# Side-chain requirements for a nanobody against a DUF6950 family protein

The target was a DUF6950 family protein from Alphaproteobacteria, or possibly one domain of it. The site was largely helical, with neighbouring loop and strand residues completing the surface.

Target sequence: MHLDDYLDAASRRPWIYGGGHDGWQGHDCTLFLANWAHSFGRGDPGVYRGSYATKEEAVAIIERARGLVPLIMTALVNVGWRGRDGDPQDGDIGVVVCDGIDVGAIRRGRRWIIADEHQLAHLPGNLFIRTVWHP

Starting nanobody (VHH) sequence: QVQLQESGGGLVQAGGSLRLSCKASGIILSRHTNTWYRQAPGKERELVALIIGEDLTLTVDSVKGRFTISRDNVQNTVYLEMNNLKPEDTAVYYCNALDLELQRLYWGQGTQVTVSS

Here is the predicted structure of the unmutated complex.
Amino acid sequence: MHLDDYLDAASRRPWIYGGGHDGWQGHDCTLFLANWAHSFGRGDPGVYRGSYATKEEAVAIIERARGLVPLIMTALVNVGWRGRDGDPQDGDIGVVVCDGIDVGAIRRGRRWIIADEHQLAHLPGNLFIRTVWHP
Amino acid sequence: QVQLQESGGGLVQAGGSLRLSCKASGIILSRHTNTWYRQAPGKERELVALIIGEDLTLTVDSVKGRFTISRDNVQNTVYLEMNNLKPEDTAVYYCNALDLELQRLYWGQGTQVTVSS
């Protein structure tokens, strides 16, 4: 699937923590990343899909994993994504720091794209990068 | 040199139990993400259970309530307790460990689990 087609579809996807009953009825900030990676046909990296339903539960998963990096890296590396040594490229997934907060994002051009409750937001591409993965 | 060695597989009747072990050398499992996968003949390798961090565990829905992942940090060993086994659980079971700093996966050789009806 082309990145722009995915982002267009994702912009209309309902916000549901955990993705809903079957995990595919909507997305949240991490399932936005998992759905993109899943589109590469190497399995579903959304290992917690359908296992939570509230923001508090989602936050608890991240805290027990000791951060977004361990959680996202575990999911992505196990479906064949690898760390990128160079500059981010379109379609890469990264964890970046926005206002002192780690956020998971997809690279598009000179921006980082995130899903929040109301929209896909576009963050500056020069944010501090904790790590980046490519398919 | 890093090595992961699975053991505890075998032939068991439906409804039976097995405990798989994955003993590590050359790495400290508690500093890694630890995962059990399985692969049935002609099928893709699939996730079964994992531990992230100190105590965050997950088991997939198909085995929830029947399988439990745990880790003994003193023995540097990860376990998969499998109860109420079904013929569809028949597969080669693999453990892996993910080094979060190097982003490197280490795989075991696998142990066969065969569940007869």

Residues were numbered sequentially along each chain, without an antibody numbering scheme. The target's helices supplied I61, R64, A65, P70, L71, M73, T74, V77 and N78 to the site, its loops V47, Y48, R66 and G83, and its strands T131 and W133. Each step modified the current lead, initially the starting nanobody, and was judged against it. No measurements entered this account, and every structure and outcome was computed.

## CDR1 and CDR2 around the target's T74

The first step made T33V in CDR1, where threonine had both touched the target's T74 and hydrogen-bonded to it. The substitution was predicted to make the nanobody a looser binder. Valine still lay against T74 but could not form the bond, and the binder's I52 and E54 lost their respective contacts with the target's T74 and R66. Since valine is close to threonine in size, the missing hydroxyl was the likely cause.

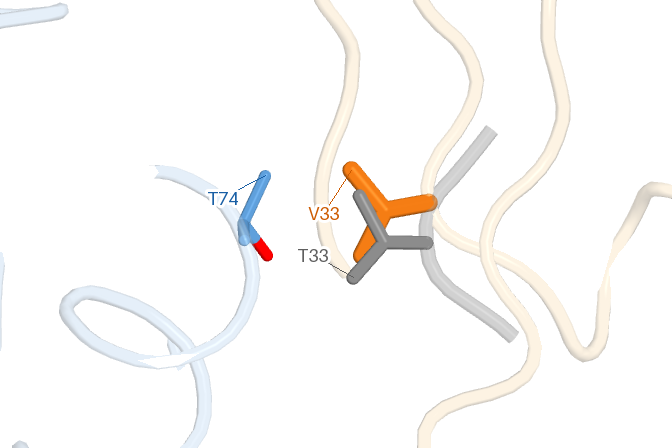
T33V beside the target's T74, with the old side chain in gray, the new one in orange and the target in blue. Only one of the repeated predictions is pictured each time, with dashes for its possible hydrogen bonds; the text follows the consensus of the predictions, so the two can differ.

In CDR2, I52K replaced an isoleucine that had rested on the target's A65, P70, L71 and T74. Predicted affinity fell sharply. The variant could not be placed reliably on the target, plausibly because a charged amine is costly to bury in so nonpolar a patch.

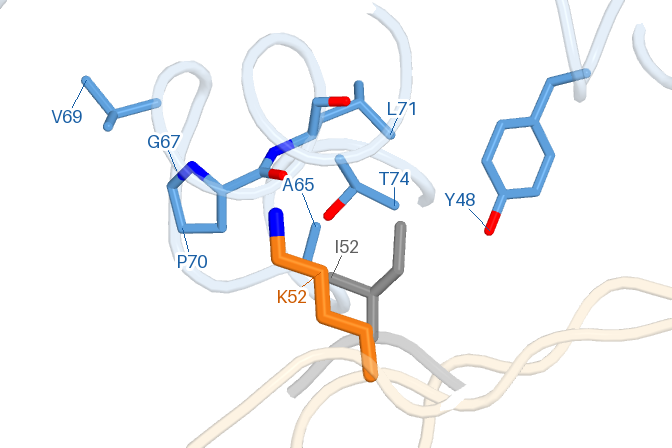
I52K laid onto the earlier pose, near target residues including A65, P70, L71 and T74.

The next step combined I52P, at the same patch, with D55F, replacing an aspartate that had held the target's R64 through a salt bridge and a backbone hydrogen bond. This variant was modelled as a far weaker binder than the current lead. No dependable complex emerged. Proline may have distorted the loop, and phenylalanine cannot pair with arginine's charge, but their effects were not separated.

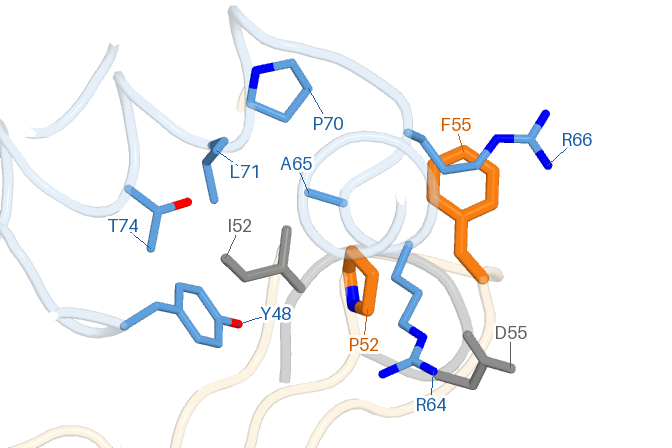
I52P and D55F with target residues including R64, A65, P70 and L71.

## The hydrophobic contacts of CDR3 and CDR2

L105P exchanged a CDR3 leucine that had leaned on the target's V77. The computed verdict was that it destabilized binding. Proline made no lasting contact with the target, probably because its ring reached less far and constrained the backbone.

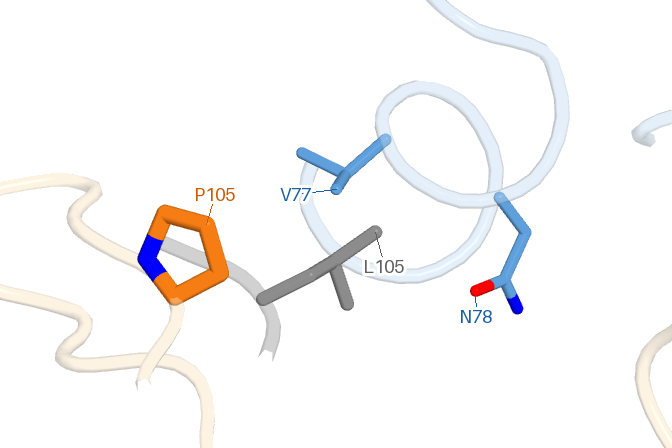
L105P near the target's V77 and N78.

I52M placed an unbranched side chain where isoleucine had met the target's A65, P70, L71 and T74. It was expected to make the nanobody a tighter binder, and the variant became the current lead. Methionine kept A65, P70 and L71 but not T74, and the binder's E54 left the target's R66. These contacts did not explain the gain, although a flexible nonpolar chain may have fitted with less strain.

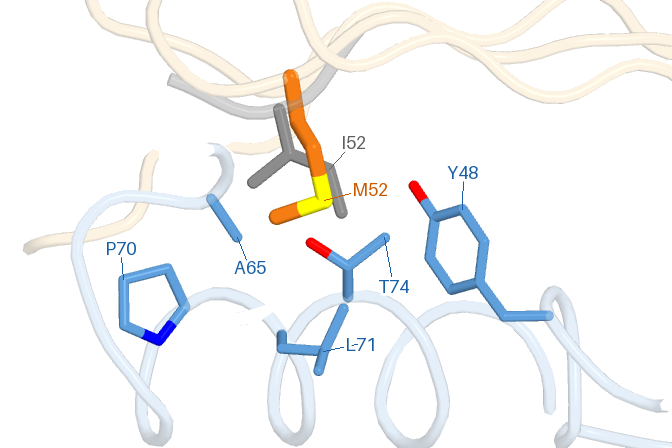
I52M among the target's Y48, A65, P70, L71 and T74.

G53D added a side chain at a CDR2 glycine that had only grazed the target's R64 and R66. It appeared to diminish predicted affinity greatly. No reliable binding geometry was found, despite the positive charges nearby. The loop may have needed glycine's small size or backbone freedom.

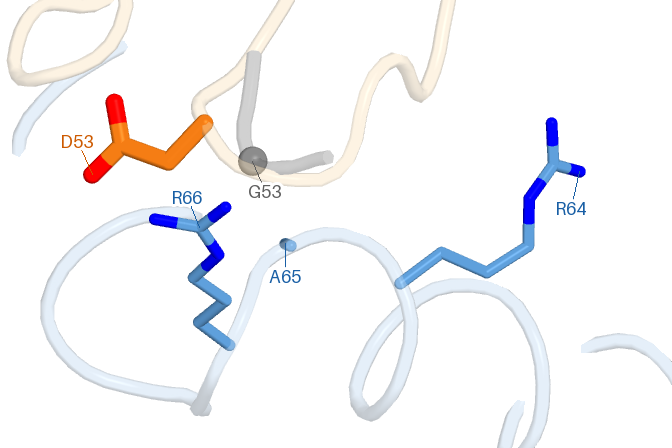
G53D laid onto the earlier pose, beside the target's R64, A65 and R66.

M52F substituted an aromatic ring for the methionine lying on the target's A65, P70 and L71. The variant was predicted to be a weaker binder than the current lead. Phenylalanine touched A65, L71 and T74, while the binder's L58 lost the target's V47. Hydrophobicity alone seemed insufficient, and the rigid ring may have shifted the adjoining part of CDR2.

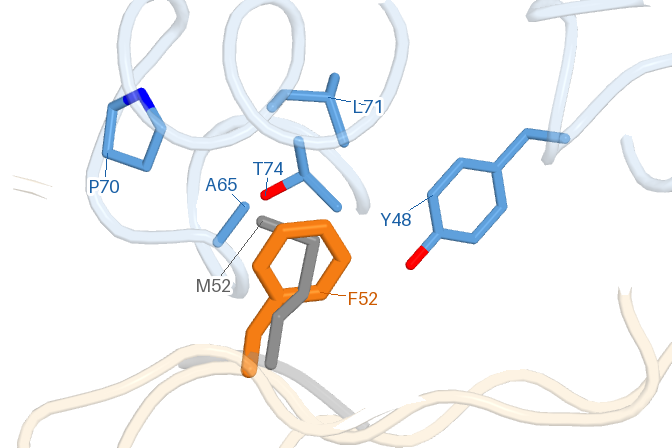
M52F among the target's Y48, A65, P70, L71 and T74.

Q103L and L105F were made together in CDR3. In the current lead, glutamine had touched the target's M73 and hydrogen-bonded to its W133, while leucine had met its V77 and N78. The pair was computed to be strongly destabilizing for binding. The variant's position on the target was uncertain, so lost hydrogen bonding, added bulk or both could have been responsible.

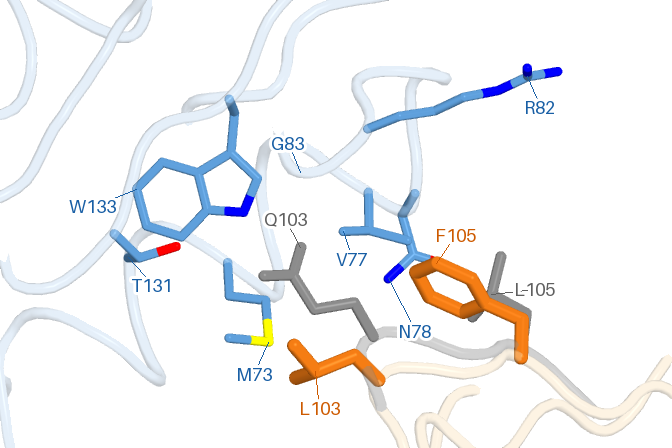
Q103L and L105F laid onto the earlier pose, near target residues including M73, V77, N78 and W133.

## CDR2 against the target's V47, Y48 and R64

G53P and L56M changed the glycine near the target's R64 and R66 together with a leucine nestled among its Y48, I61, R64 and A65. By prediction, they made the nanobody a much looser binder. Proline formed no persistent contact, and methionine retained only R64. Although the binder's D61 reached the target's S51, its T33 lost the bond to the target's T74, and its L50 and M52 lost the target's V47 and L71, respectively. Such scattered changes suggested a shift of the whole nanobody, attributable to neither substitution alone.

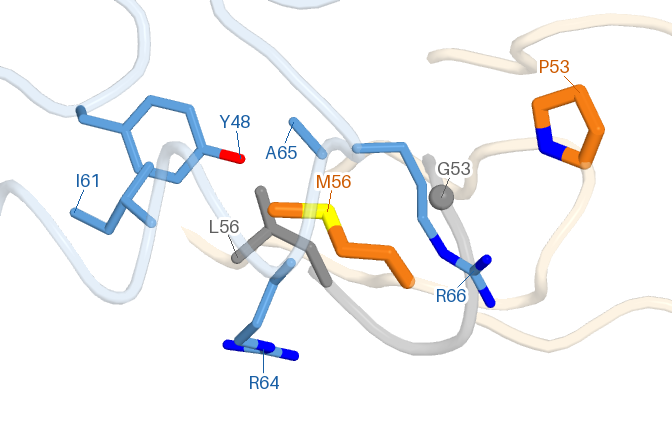
G53P and L56M with the target's Y48, I61, R64, A65 and R66.

L56V shortened the same leucine, which had bridged the target's Y48 and the helix bearing R64. Modelled affinity dropped steeply. Valine touched only R64 and R66, and the backbone bond to R64 passed from the binder's D55 to its T57. The binder's L50 and M52 again lost the target's V47 and L71. Valine was probably too short to fill the recess, leaving the loop to rearrange.

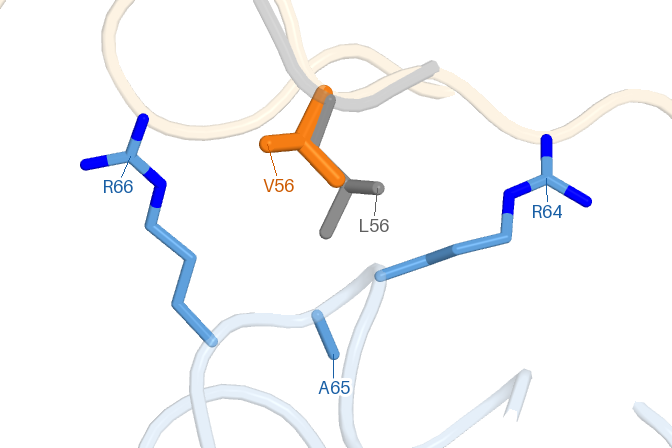
L56V, with the old binder laid onto the new pose, beside the target's R64, A65 and R66.

L58M and L105I replaced a CDR2 leucine on the target's V47 and Y48 and a CDR3 leucine on its V77 and N78. The variant was computed to be a stronger binder, and both substitutions joined I52M in the current lead. M58 kept both partners, whereas I105 kept only V77. The binder's M52 gained the target's Y48 and T74 but lost P70. Its L50 left the target's V47, and its N96 lost a hydrogen bond to the target's N78. The nonpolar surfaces may have settled together more closely, though neither substitution could be credited individually.

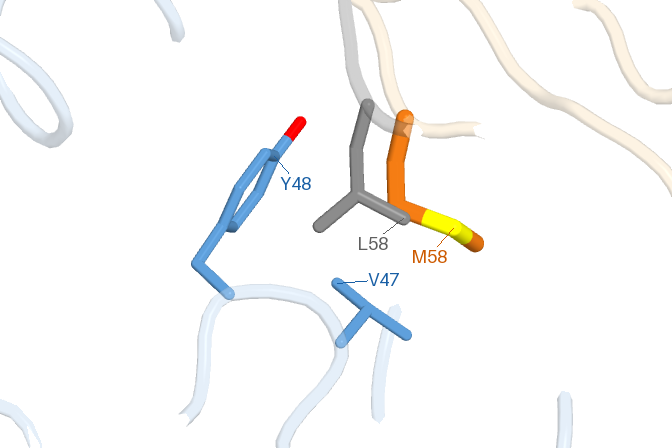
L58M against the target's V47 and Y48.

## The target helix from P70 to N78 and its surroundings

L100Y introduced an aromatic residue in CDR3, where leucine had covered the target's P70 and M73. The prediction classed it as stabilizing for binding, and it was carried into the current lead. Tyrosine touched the same residues, so any advantage probably came from laying a broader, flatter surface over them.

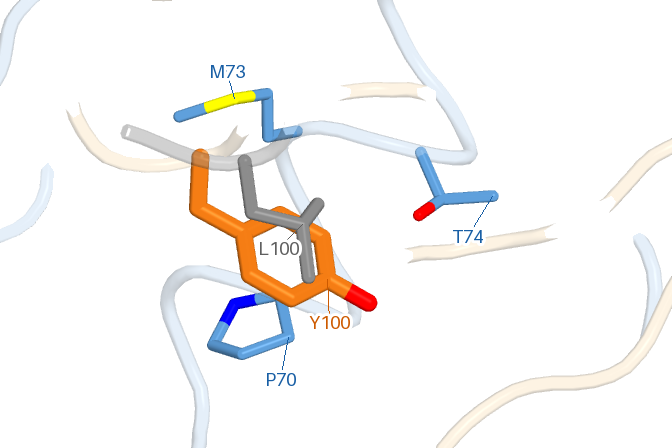
L100Y beside the target's P70, M73 and T74.

T33I exchanged the CDR1 threonine that was still hydrogen-bonded to the target's T74. It was expected to make the nanobody a far looser binder than the current lead. No trustworthy placement resulted. Like valine, isoleucine lacks a hydroxyl, and its additional carbon may also have crowded the helix.

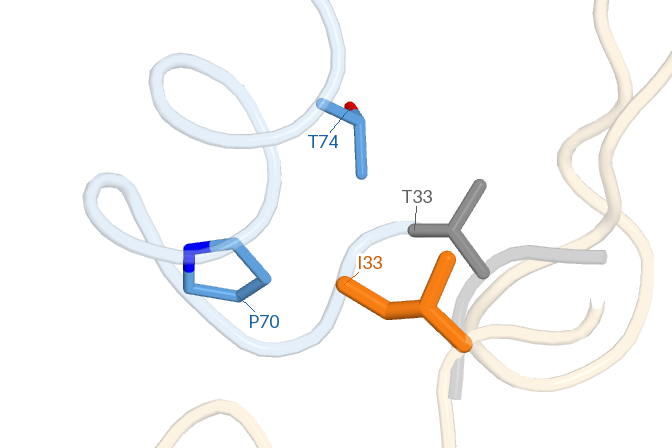
T33I near the target's P70 and T74.

I105Y enlarged the CDR3 residue resting on the target's V77. The substitution reduced predicted affinity. Tyrosine still reached V77, but the binder's L98 no longer did, suggesting that the ring had taken room from its neighbour.

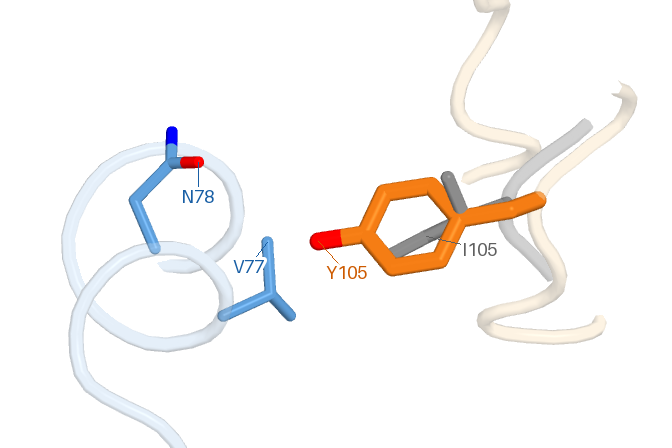
I105Y beside the target's V77 and N78.

Q103Y replaced a glutamine that lay against the target's M73 and, in this lead, hydrogen-bonded to its T131 and W133. The variant was modelled as a weaker binder than the current lead. Tyrosine touched the target's M73 and G83 but formed neither bond. The added surface apparently did not compensate for an amide able to both donate and accept hydrogen bonds.

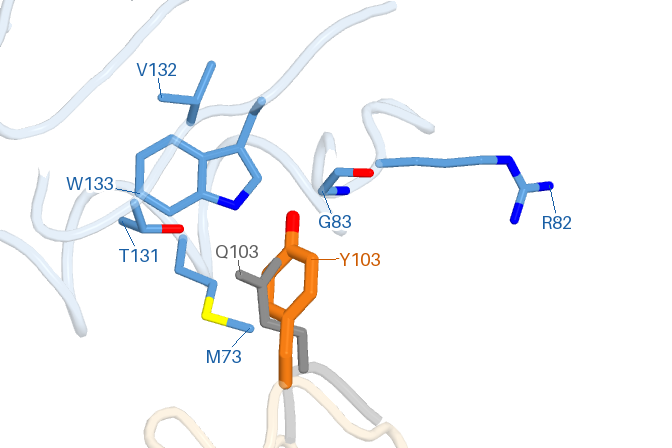
Q103Y with target residues including M73, G83, T131 and W133.

Y100N put a small polar residue in place of the tyrosine over the target's P70 and M73. The change was computed to be severely destabilizing for binding. Asparagine retained both partners, so their identity did not explain the loss. As with the difference between leucine and tyrosine, the amount of nonpolar surface covered was the likely factor.

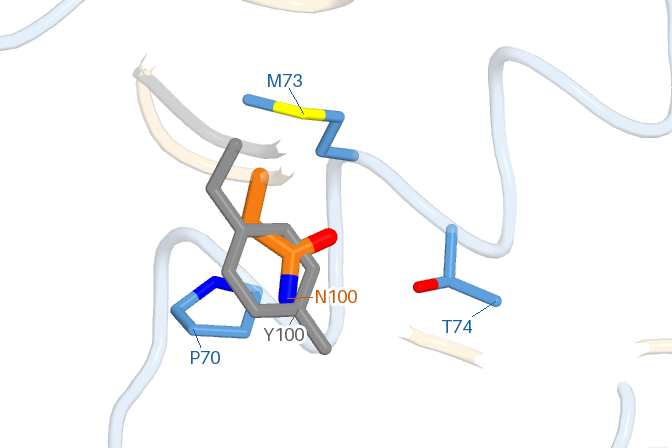
Y100N beside the target's P70, M73 and T74.

## The recess beside the target's Y48

L56N exchanged the CDR2 leucine, then touching the target's Y48, R64 and A65, for a polar residue of similar shape. It was predicted to make the nanobody a much looser binder. The complex could not be modelled with confidence, perhaps because the amide would have had to shed water without finding hydrogen-bond partners.

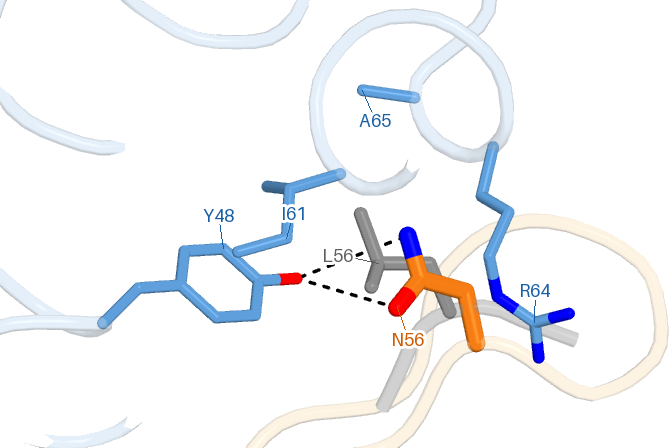
L56N among the target's Y48, I61, R64 and A65.

## The interface as a whole

The best design carried I52M, L58M, L100Y and L105I. Its interface was modelled with confidence, and it was predicted to bind far better than the starting nanobody.

Final sequence: QVQLQESGGGLVQAGGSLRLSCKASGIILSRHTNTWYRQAPGKERELVALIMGEDLTMTVDSVKGRFTISRDNVQNTVYLEMNNLKPEDTAVYYCNALDYELQRIYWGQGTQVTVSS

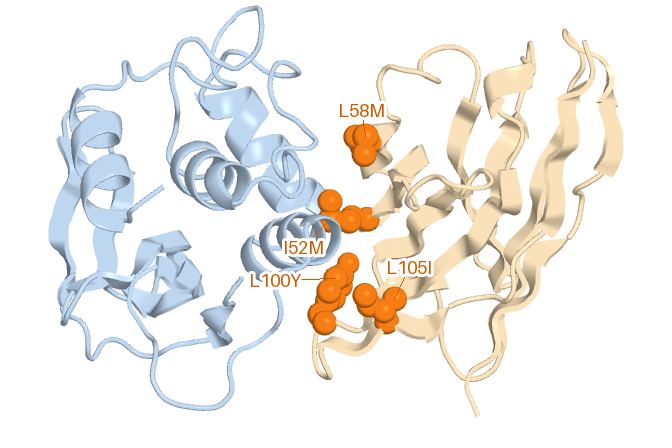
The whole final complex, with the target in pale blue, the binder in pale orange and the side chains that differ from the start as orange spheres.

The predictions favored a binder with closely fitted nonpolar side chains in CDR2 and CDR3. In CDR2, position 52 did best with flexible methionine against the target's A65 and L71, and position 56 with leucine beside its Y48. In CDR3, position 100 favored a broad aromatic ring over the target's P70 and M73. The binder's M58 and I105, facing the target's V47 and V77 respectively, were supported only as a pair.

The predictions also favored keeping the binder's T33 for its hydrogen bond to the target's T74, Q103 for its bonds to the target's T131 and W133, and glycine at position 53. The binder's D55 retained its salt bridge to the target's R64 but was never changed alone. Its S30 backbone and Y37 bonded to the target's R66 and N78, respectively, and its L98 lay on the target's M73, T74 and V77, but these positions were not varied.

The binder changes predicted to be unfavorable were charge at 52 or 53, aromatic bulk at 52, 103 or 105, a shorter or polar residue at 56, a small polar one at 100, and loss of the hydroxyl at 33. Every variant that introduced proline into a binding loop also fared worse.